The target is a polymerase beta nucleotidyltransferase domain-containing protein from Candidatus Woesearchaeota.

Target sequence: MDYKAEGKNHVYFIKKNIISKLFILNAENYKLSNVLIKHPELEPIFNDIIKKSKCSLIVLFGSYAKGIPKKDSDIDIYIETTSQKIKEEVQKIYGLISVKIGKFNPDDLLVKEIIKNHVIIKGGEEYYEKIKFFE

Starting minibinder: MSIKERRVKEAEEFLKEAAKNIDNKQDFKAAAFGALNILAMMGLYEGFEKIKESLPEEYAKELEKVKEEILQ

The predicted pose of the binder on its target:
């Protein structure tokens, strides 16, 4: 079996070379493009999150990443940082933003759920390093 | 093997592995876009049919949808 039985860890099957890296990062960009086409109001919010956080890895999860948001759904954002100050500043950008922070450890239950259903806002290469794609 | 032939083979191998490991049609569609978009940038449109023929039918149908998106 070429993949782990514990779930759809899509990156485990990927060959570790530069061309596969291009394919998978392109796939992640396609996912972001689709979210912004469907929810264009998210673009200025994401730009503000990038600017205010100044962090290298920012990931959308939750109902927006799953493609099933409701009108009053939270915008669930994971920022790879340990700074509580950054979390507080980003949550002030817009009332529906819900921020989680941490080191993006693949052993964390929340991170495991994010890996299953996510849209990378920033830091696609760092994301794949954190989940050990290029070991 | 030419660089162009290598790129088509690499995309084919990538998508055959994706088809084995991805159950979610939306995630396969993203992987298909990721590979086919690169082939399209290189003008390697003939590679699309070769890859489609190498996939199980349900995944070949999703690849065809992605091909149509790229070519529009």
């Amino acid at each position: 079996m070429d993949y782990k039985a514990e779930g759809k860890n899509h990156v485990y099957f990927i060959k570790k070379n530069i061309i596969s890296k291009l394919f998978i990062l392109n796939a992640e960009n396609y996912k972001l493009s689709n979210v912004l086409i469907k929810h264009p109001e998210l673009e200025p919010i994401f730009n503000d999150i990038i600017k205010k956080s100044k962090c290298s890895l920012i990931v959308l999860f939750g109902s927006y990443a799953k493609g099933i948001p409701k009108k009053d759904s939270d915008i669930d954002i994971y920022i790879e940082t340990t700074s509580q100050k950054i979390k507080e500043e980003v949550q002030k950008i817009y009332g529906l933003i819900s921020v989680k922070i941490g080191k993006f450890n693949p052993d964390d239950l929340l991170v495991k759920e994010i890996i299953k259903n996510h849209v990378i806002i920033k830091g696609g290469e760092e994301y794949y390093e954190k989940i050990k794609f290029f070991e | 093997m030419s660089i162009k032939e290598r790129r088509v083979k690499e995309a084919e191998e990538f998508l055959k592995e994706a088809a084995k490991n991805i159950d979610n049609k939306q995630d396969f569609k993203a992987a298909a876009f990721g590979a086919l978009n690169i082939l399209a940038m290189m003008g390697l449109y003939e590679g699309f049919e070769k890859i489609k023929e190498s996939l199980p039918e349900e995944y070949a149908k999703e690849l065809e949808k992605v091909k149509e998106e790229i070519l529009q």

All structures and binding effects here are computed by a model, not measured.

Problem: What does A31L do in the binder's second helix?

Solution: Predicted binding is stronger. Like alanine, leucine only grazes target A27, but binder F14 gains contact with target I24, while binder A30 leaves target A27. The benefit may come from this indirect repacking. The design becomes the template, the best so far and the basis for further edits.

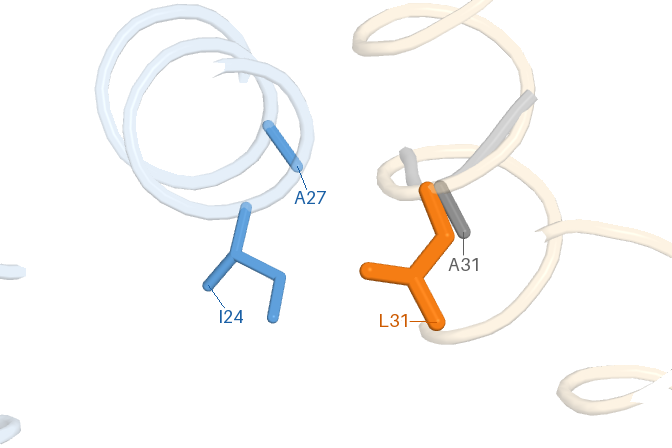
A31L near target I24 and A27, with the old side chain gray, the new one orange and target residues blue. The close-ups each come from a single predicted structure, whose polar contacts are dashed; some don't hold up in repeat predictions, and the text doesn't count them.

Problem: How do A11K and E17P fare together in the first helix?

Solution: The design ranks far worse, with no reliable docking. A11 lay against target F23, and E17 against target F13. Lysine may crowd a hydrophobic spot and proline may disrupt the helix, but their effects cannot be separated. Neither is kept.

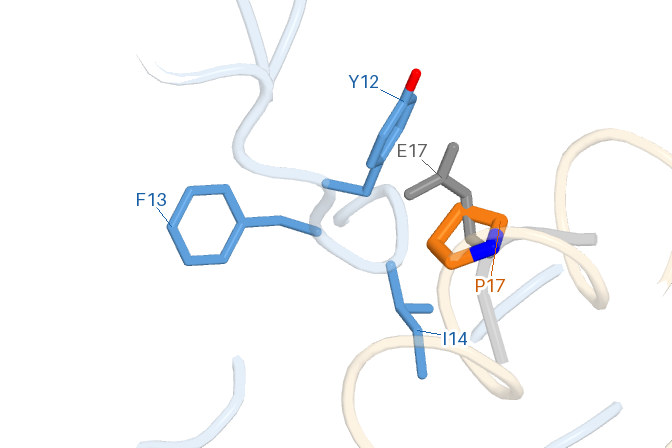
E17P with target Y12, F13 and I14.

Problem: What follows from E10D in the first helix plus D23E in the next loop?

Solution: Predicted affinity rises. The shorter D10 retains contact with target I19 and adds target F23. Binder residue 23, previously without a stable contact, brushes target G7 and N9. Either edit could be responsible, and both enter the template.

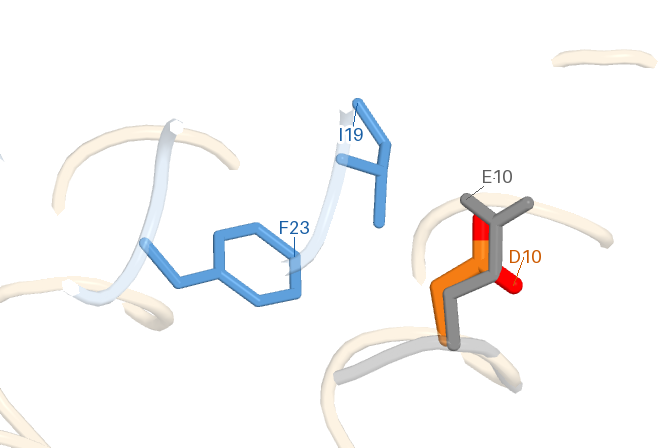
E10D with target I19 and F23.

Problem: What happens with G34L in the second helix?

Solution: It is predicted to be severely damaging, and the binder has no dependable placement. G34 hydrogen-bonded to target N26 through its backbone. Having no side chain, glycine allows a close approach that leucine probably blocks. G34 stays.

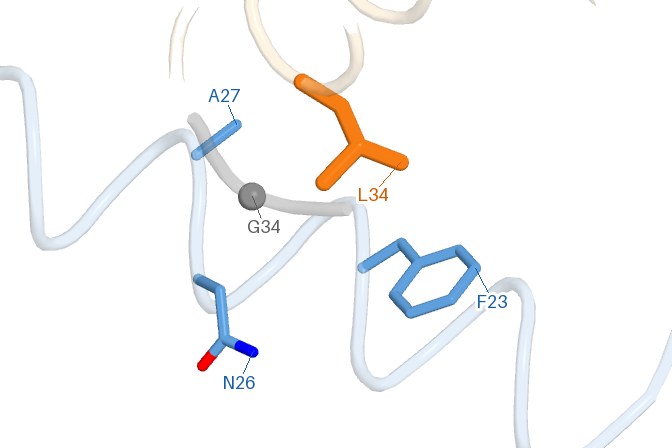
G34L with target F23, N26 and A27.

Problem: What comes of combining R7L, F33P and E69Q in the first, second and fourth helices?

Solution: Predicted binding is much weaker. The binder shifts, and residue 7 moves from target I19 to F23. P33 still meets target Y30, but Q69 loses glutamate's hydrogen bond to that tyrosine. Binder E17 gains contacts with target I14 and K15, while binder A30 leaves target K31. A proline within a helix is a plausible culprit, though unproven. All three edits are dropped.

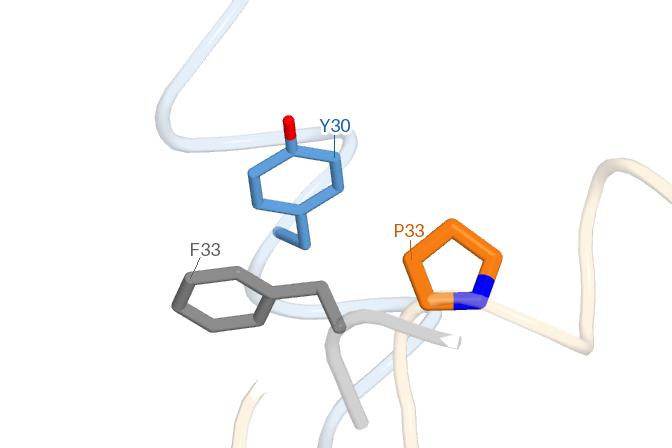
F33P with target Y30.

Problem: How does N37K in the second helix compare with the template?

Solution: It ranks about the same. Asparagine only skimmed target N26, and lysine finds no lasting partner, so little seems to be at stake. The template is unchanged.

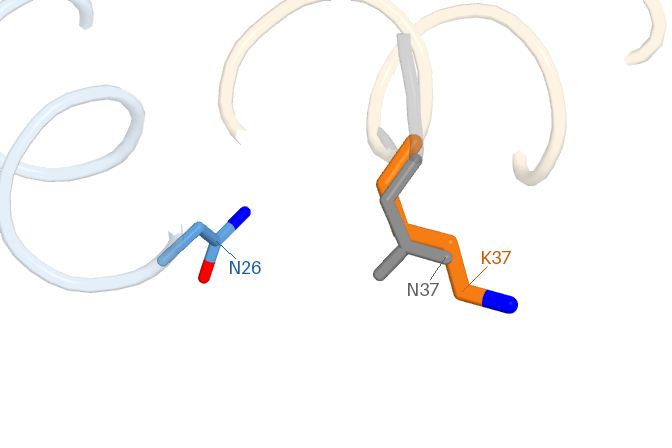
N37K with target N26.

Problem: What is the effect of D10E, I22N and F33Y together?

Solution: Predicted affinity falls. E10 holds target I19 but not F23, and polar N22 gives up isoleucine's packing against target N9 and F13. Y33 remains on target Y30, joined by binder K29. Lost hydrophobic contact in the loop may contribute, but no edit is isolated. None is adopted.

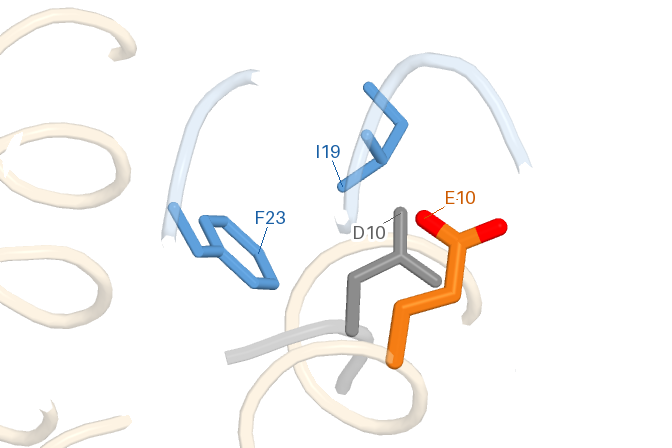
D10E with target I19 and F23.

Problem: How does the binder respond to N37K and I38T in the second helix with V66A in the fourth?

Solution: The combination is predicted to be advantageous. T38 preserves isoleucine's packing on target L22 and F23, and adds a hydrogen bond to target N26. Binder G34 loses its bond to N26, while binder K29 gains one to target Y30. K37 only brushes N26, and position 66 has no stable contact before or after. Threonine, with both a methyl and a hydroxyl, suits this mixed surface and is the likeliest contributor, although the edits act together here. All three join the template.

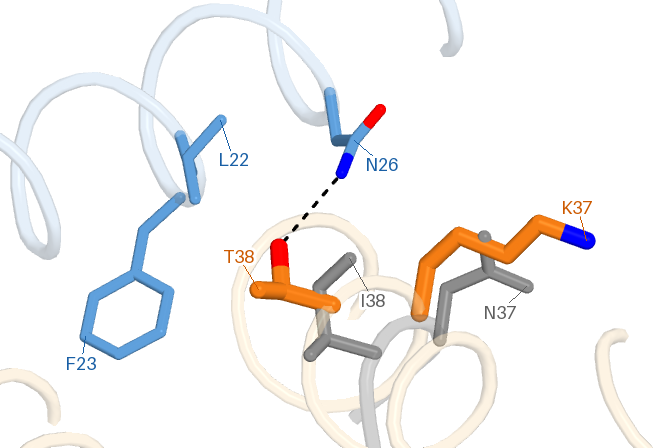
I38T and N37K with target L22, F23 and N26.

Problem: What do D27E and M41Q in the second helix do alongside E53K in the third?

Solution: Predicted binding is essentially unchanged. E27 now just reaches target H10, Q41 hydrogen-bonds to target N26 where methionine only grazed it, and position 53 stays off the interface. A new hydrogen bond need not bring a net gain, perhaps because it replaces bonds to water. The template stands.

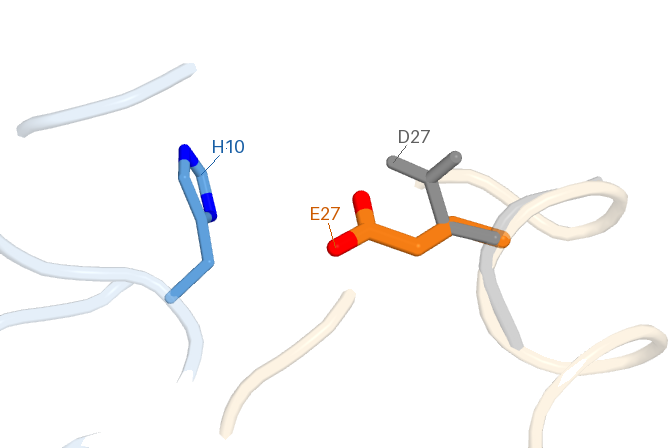
D27E with target H10.

Problem: What does shortening a first-helix side chain with E17D do?

Solution: The edit is predicted to be tolerated. Glutamate rested on target F13, whereas aspartate lightly touches target F13 and K15. Close packing here appears dispensable, but with no gain, E17 stays.

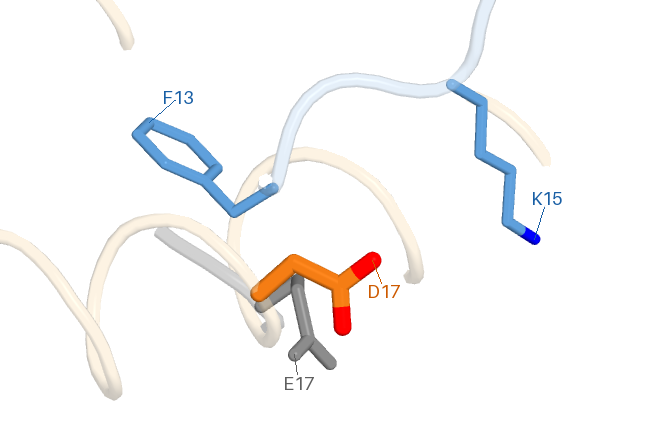
E17D with target F13 and K15.

Problem: How do R7K, A18D and N21T fare in the first helix?

Solution: The design ranks lower. Residue 7 lets go of target I19, and residues 18 and 21 leave target F13, as does binder I22. Binder M42 picks up target I19. Uncovering the F13 ring may be the cost, and a charged aspartate is a poor partner for it, but blame cannot be assigned to one edit. The edits are discarded.

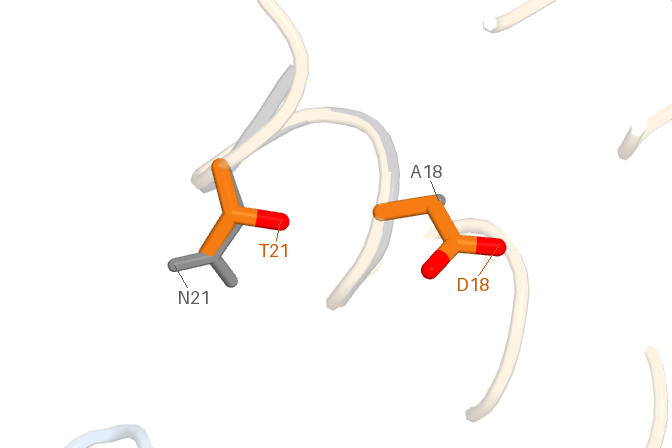
N21T and A18D, with the old binder laid onto the new pose and no target residue close enough to draw.

Problem: What about N24D, in the loop after the first helix?

Solution: Predicted affinity holds level. Neither residue makes steady contact with the target, so the added charge probably faces solvent. N24 remains.

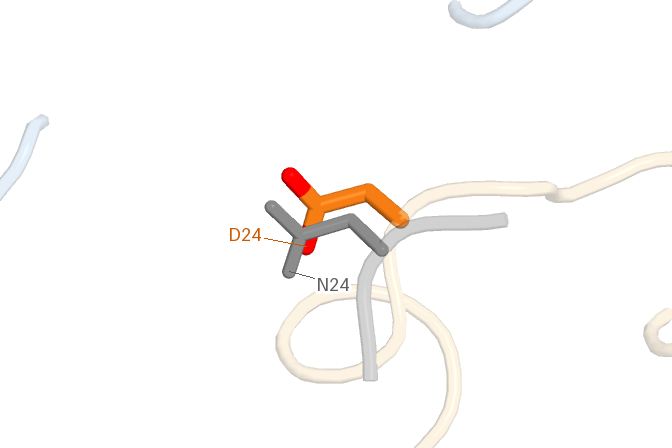
N24D, with no target residue close enough to draw.

Problem: What does D10E do on its own?

Solution: It ranks about level with the template, which keeps D10. Glutamate retains target I19 and loses F23. That extra contact therefore seems minor, which suggests that the companion edits mattered more in the earlier rounds involving position 10.

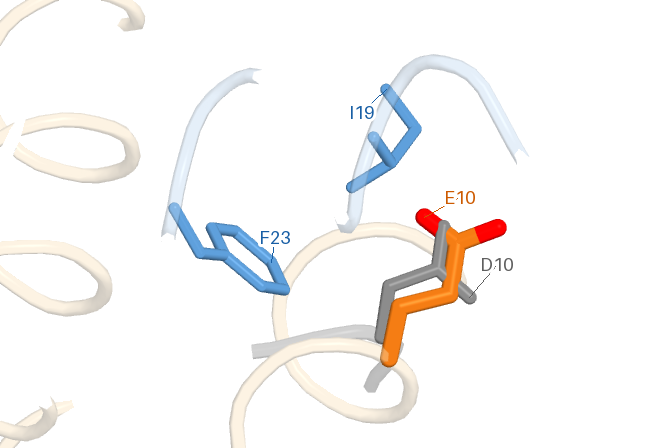
D10E with target I19 and F23.

Problem: What is the result of E13D in the first helix?

Solution: It is predicted to be tolerated. E13 forms a salt bridge with target K15 that the shorter aspartate does not maintain. Exposed salt bridges often contribute little, which may apply here. E13 is retained.

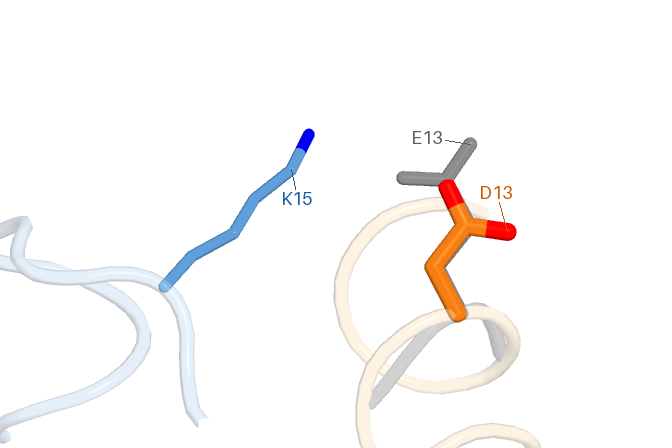
E13D with target K15.

Problem: How does T38M fare in the second helix?

Solution: Predicted binding is weaker. Methionine still lies against target L22 and F23, but lacks the hydroxyl that bonded to target N26. Binder G34 regains its backbone bond to N26, and binder K29 loses its bond to target Y30. This reverses the pattern that arrived with threonine, suggesting that its small, partly polar side chain fits better. T38 stays.

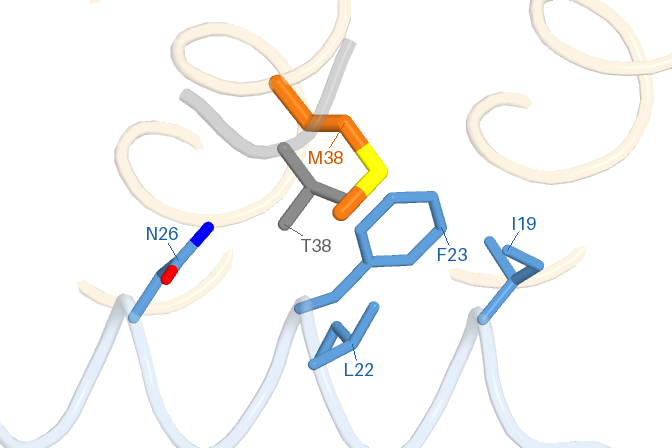
T38M with target I19, L22, F23 and N26.

Problem: What happens with F33I in the same helix?

Solution: It ranks worse. Isoleucine still contacts target Y30, but binder K29 loses its hydrogen bond to that residue. Phenylalanine's flat ring may seat the tyrosine better than a branched side chain does. The template keeps F33.

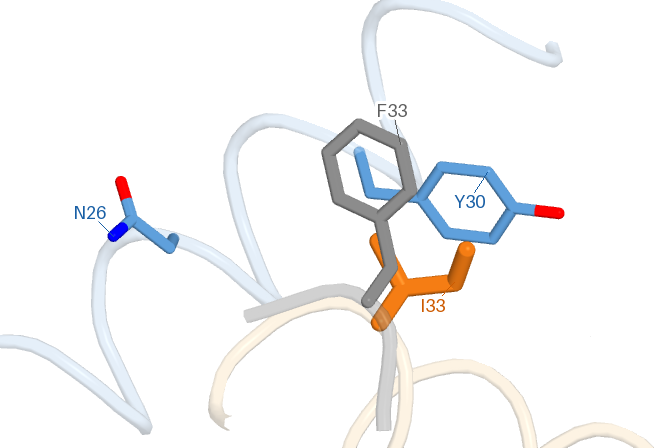
F33I with target N26 and Y30.

Problem: What does E69D do in the fourth helix?

Solution: Predicted affinity is about the same. Aspartate preserves both the packing and the hydrogen bond with target Y30, and binder K29 adds packing there. Either carboxylate seems to serve, and E69 remains.

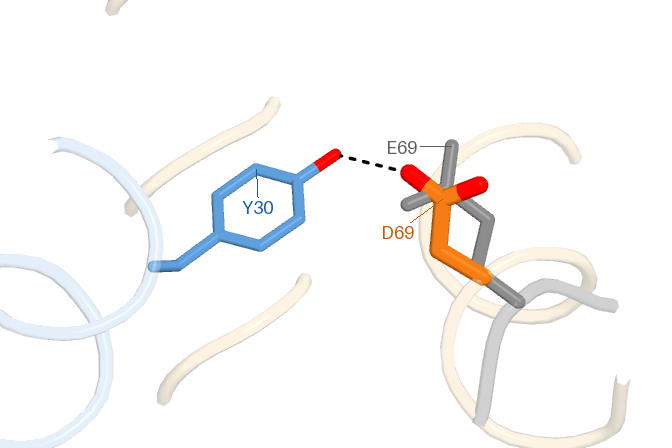
E69D with target Y30.

Problem: What follows from A30F in the second helix?

Solution: The edit is predicted to be tolerated. Like alanine, phenylalanine sits against target Y30 and K31. There appears to be room for the ring but no reward for it, so A30 stays.

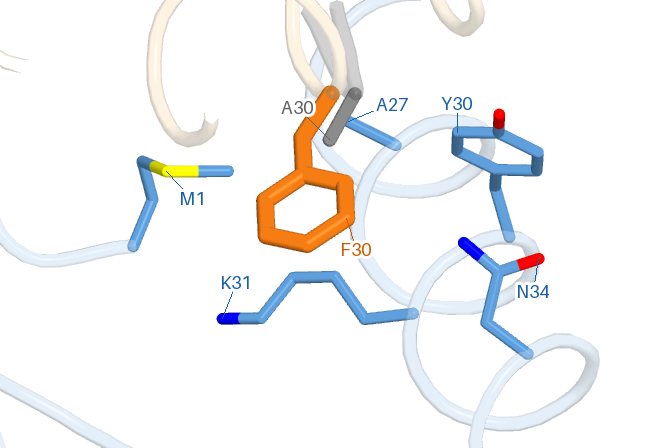
A30F with target M1, A27, Y30, K31 and N34.

The best design overall comes from round 8 and carries E10D, D23E, A31L, N37K, I38T and V66A. It ranks far better than the start, and its interface is predicted with confidence.

Final sequence: MSIKERRVKDAEEFLKEAAKNIENKQDFKALAFGALKTLAMMGLYEGFEKIKESLPEEYAKELEKAKEEILQ

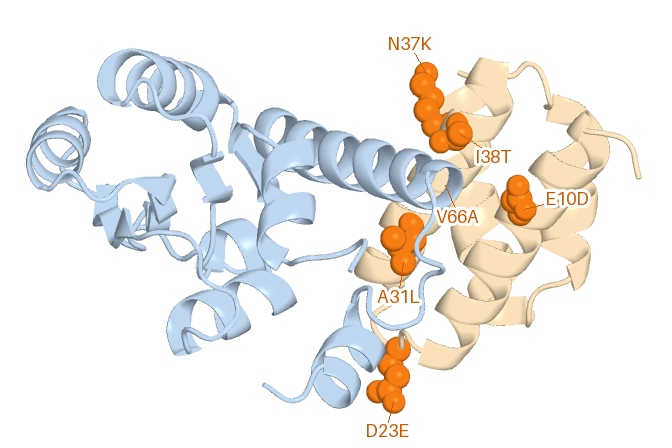
The final complex, with the target pale blue, the binder pale orange and side chains that differ from the start as orange spheres.

The predictions favor a binder that covers the target's hydrophobic helix face and the neighboring loop. Binder R7 and D10 lie on target I19, while small A11 and A35 flank target F23. Aromatic F14 spans target I14, F23 and I24, possibly helped by leucine at binder position 31. Binder A18, N21 and I22 cover target F13, and designs that strip this cover rank lower, though always with several edits at once.

Along the second helix, the predictions favor glycine at 34 and threonine at 38, which packs on target L22 and F23 while bonding to target N26. Target Y30 is best served by phenylalanine at 33, with hydrogen bonds from K29 and an acidic residue at 69. Binder positions 10, 13, 17, 24, 30 and 37 accept the single edits tried with little predicted effect. The predictions argue against bulk at 34, methionine at 38 and isoleucine at 33, and, less certainly, against proline in the contacting helices or added charge at 11 and 18.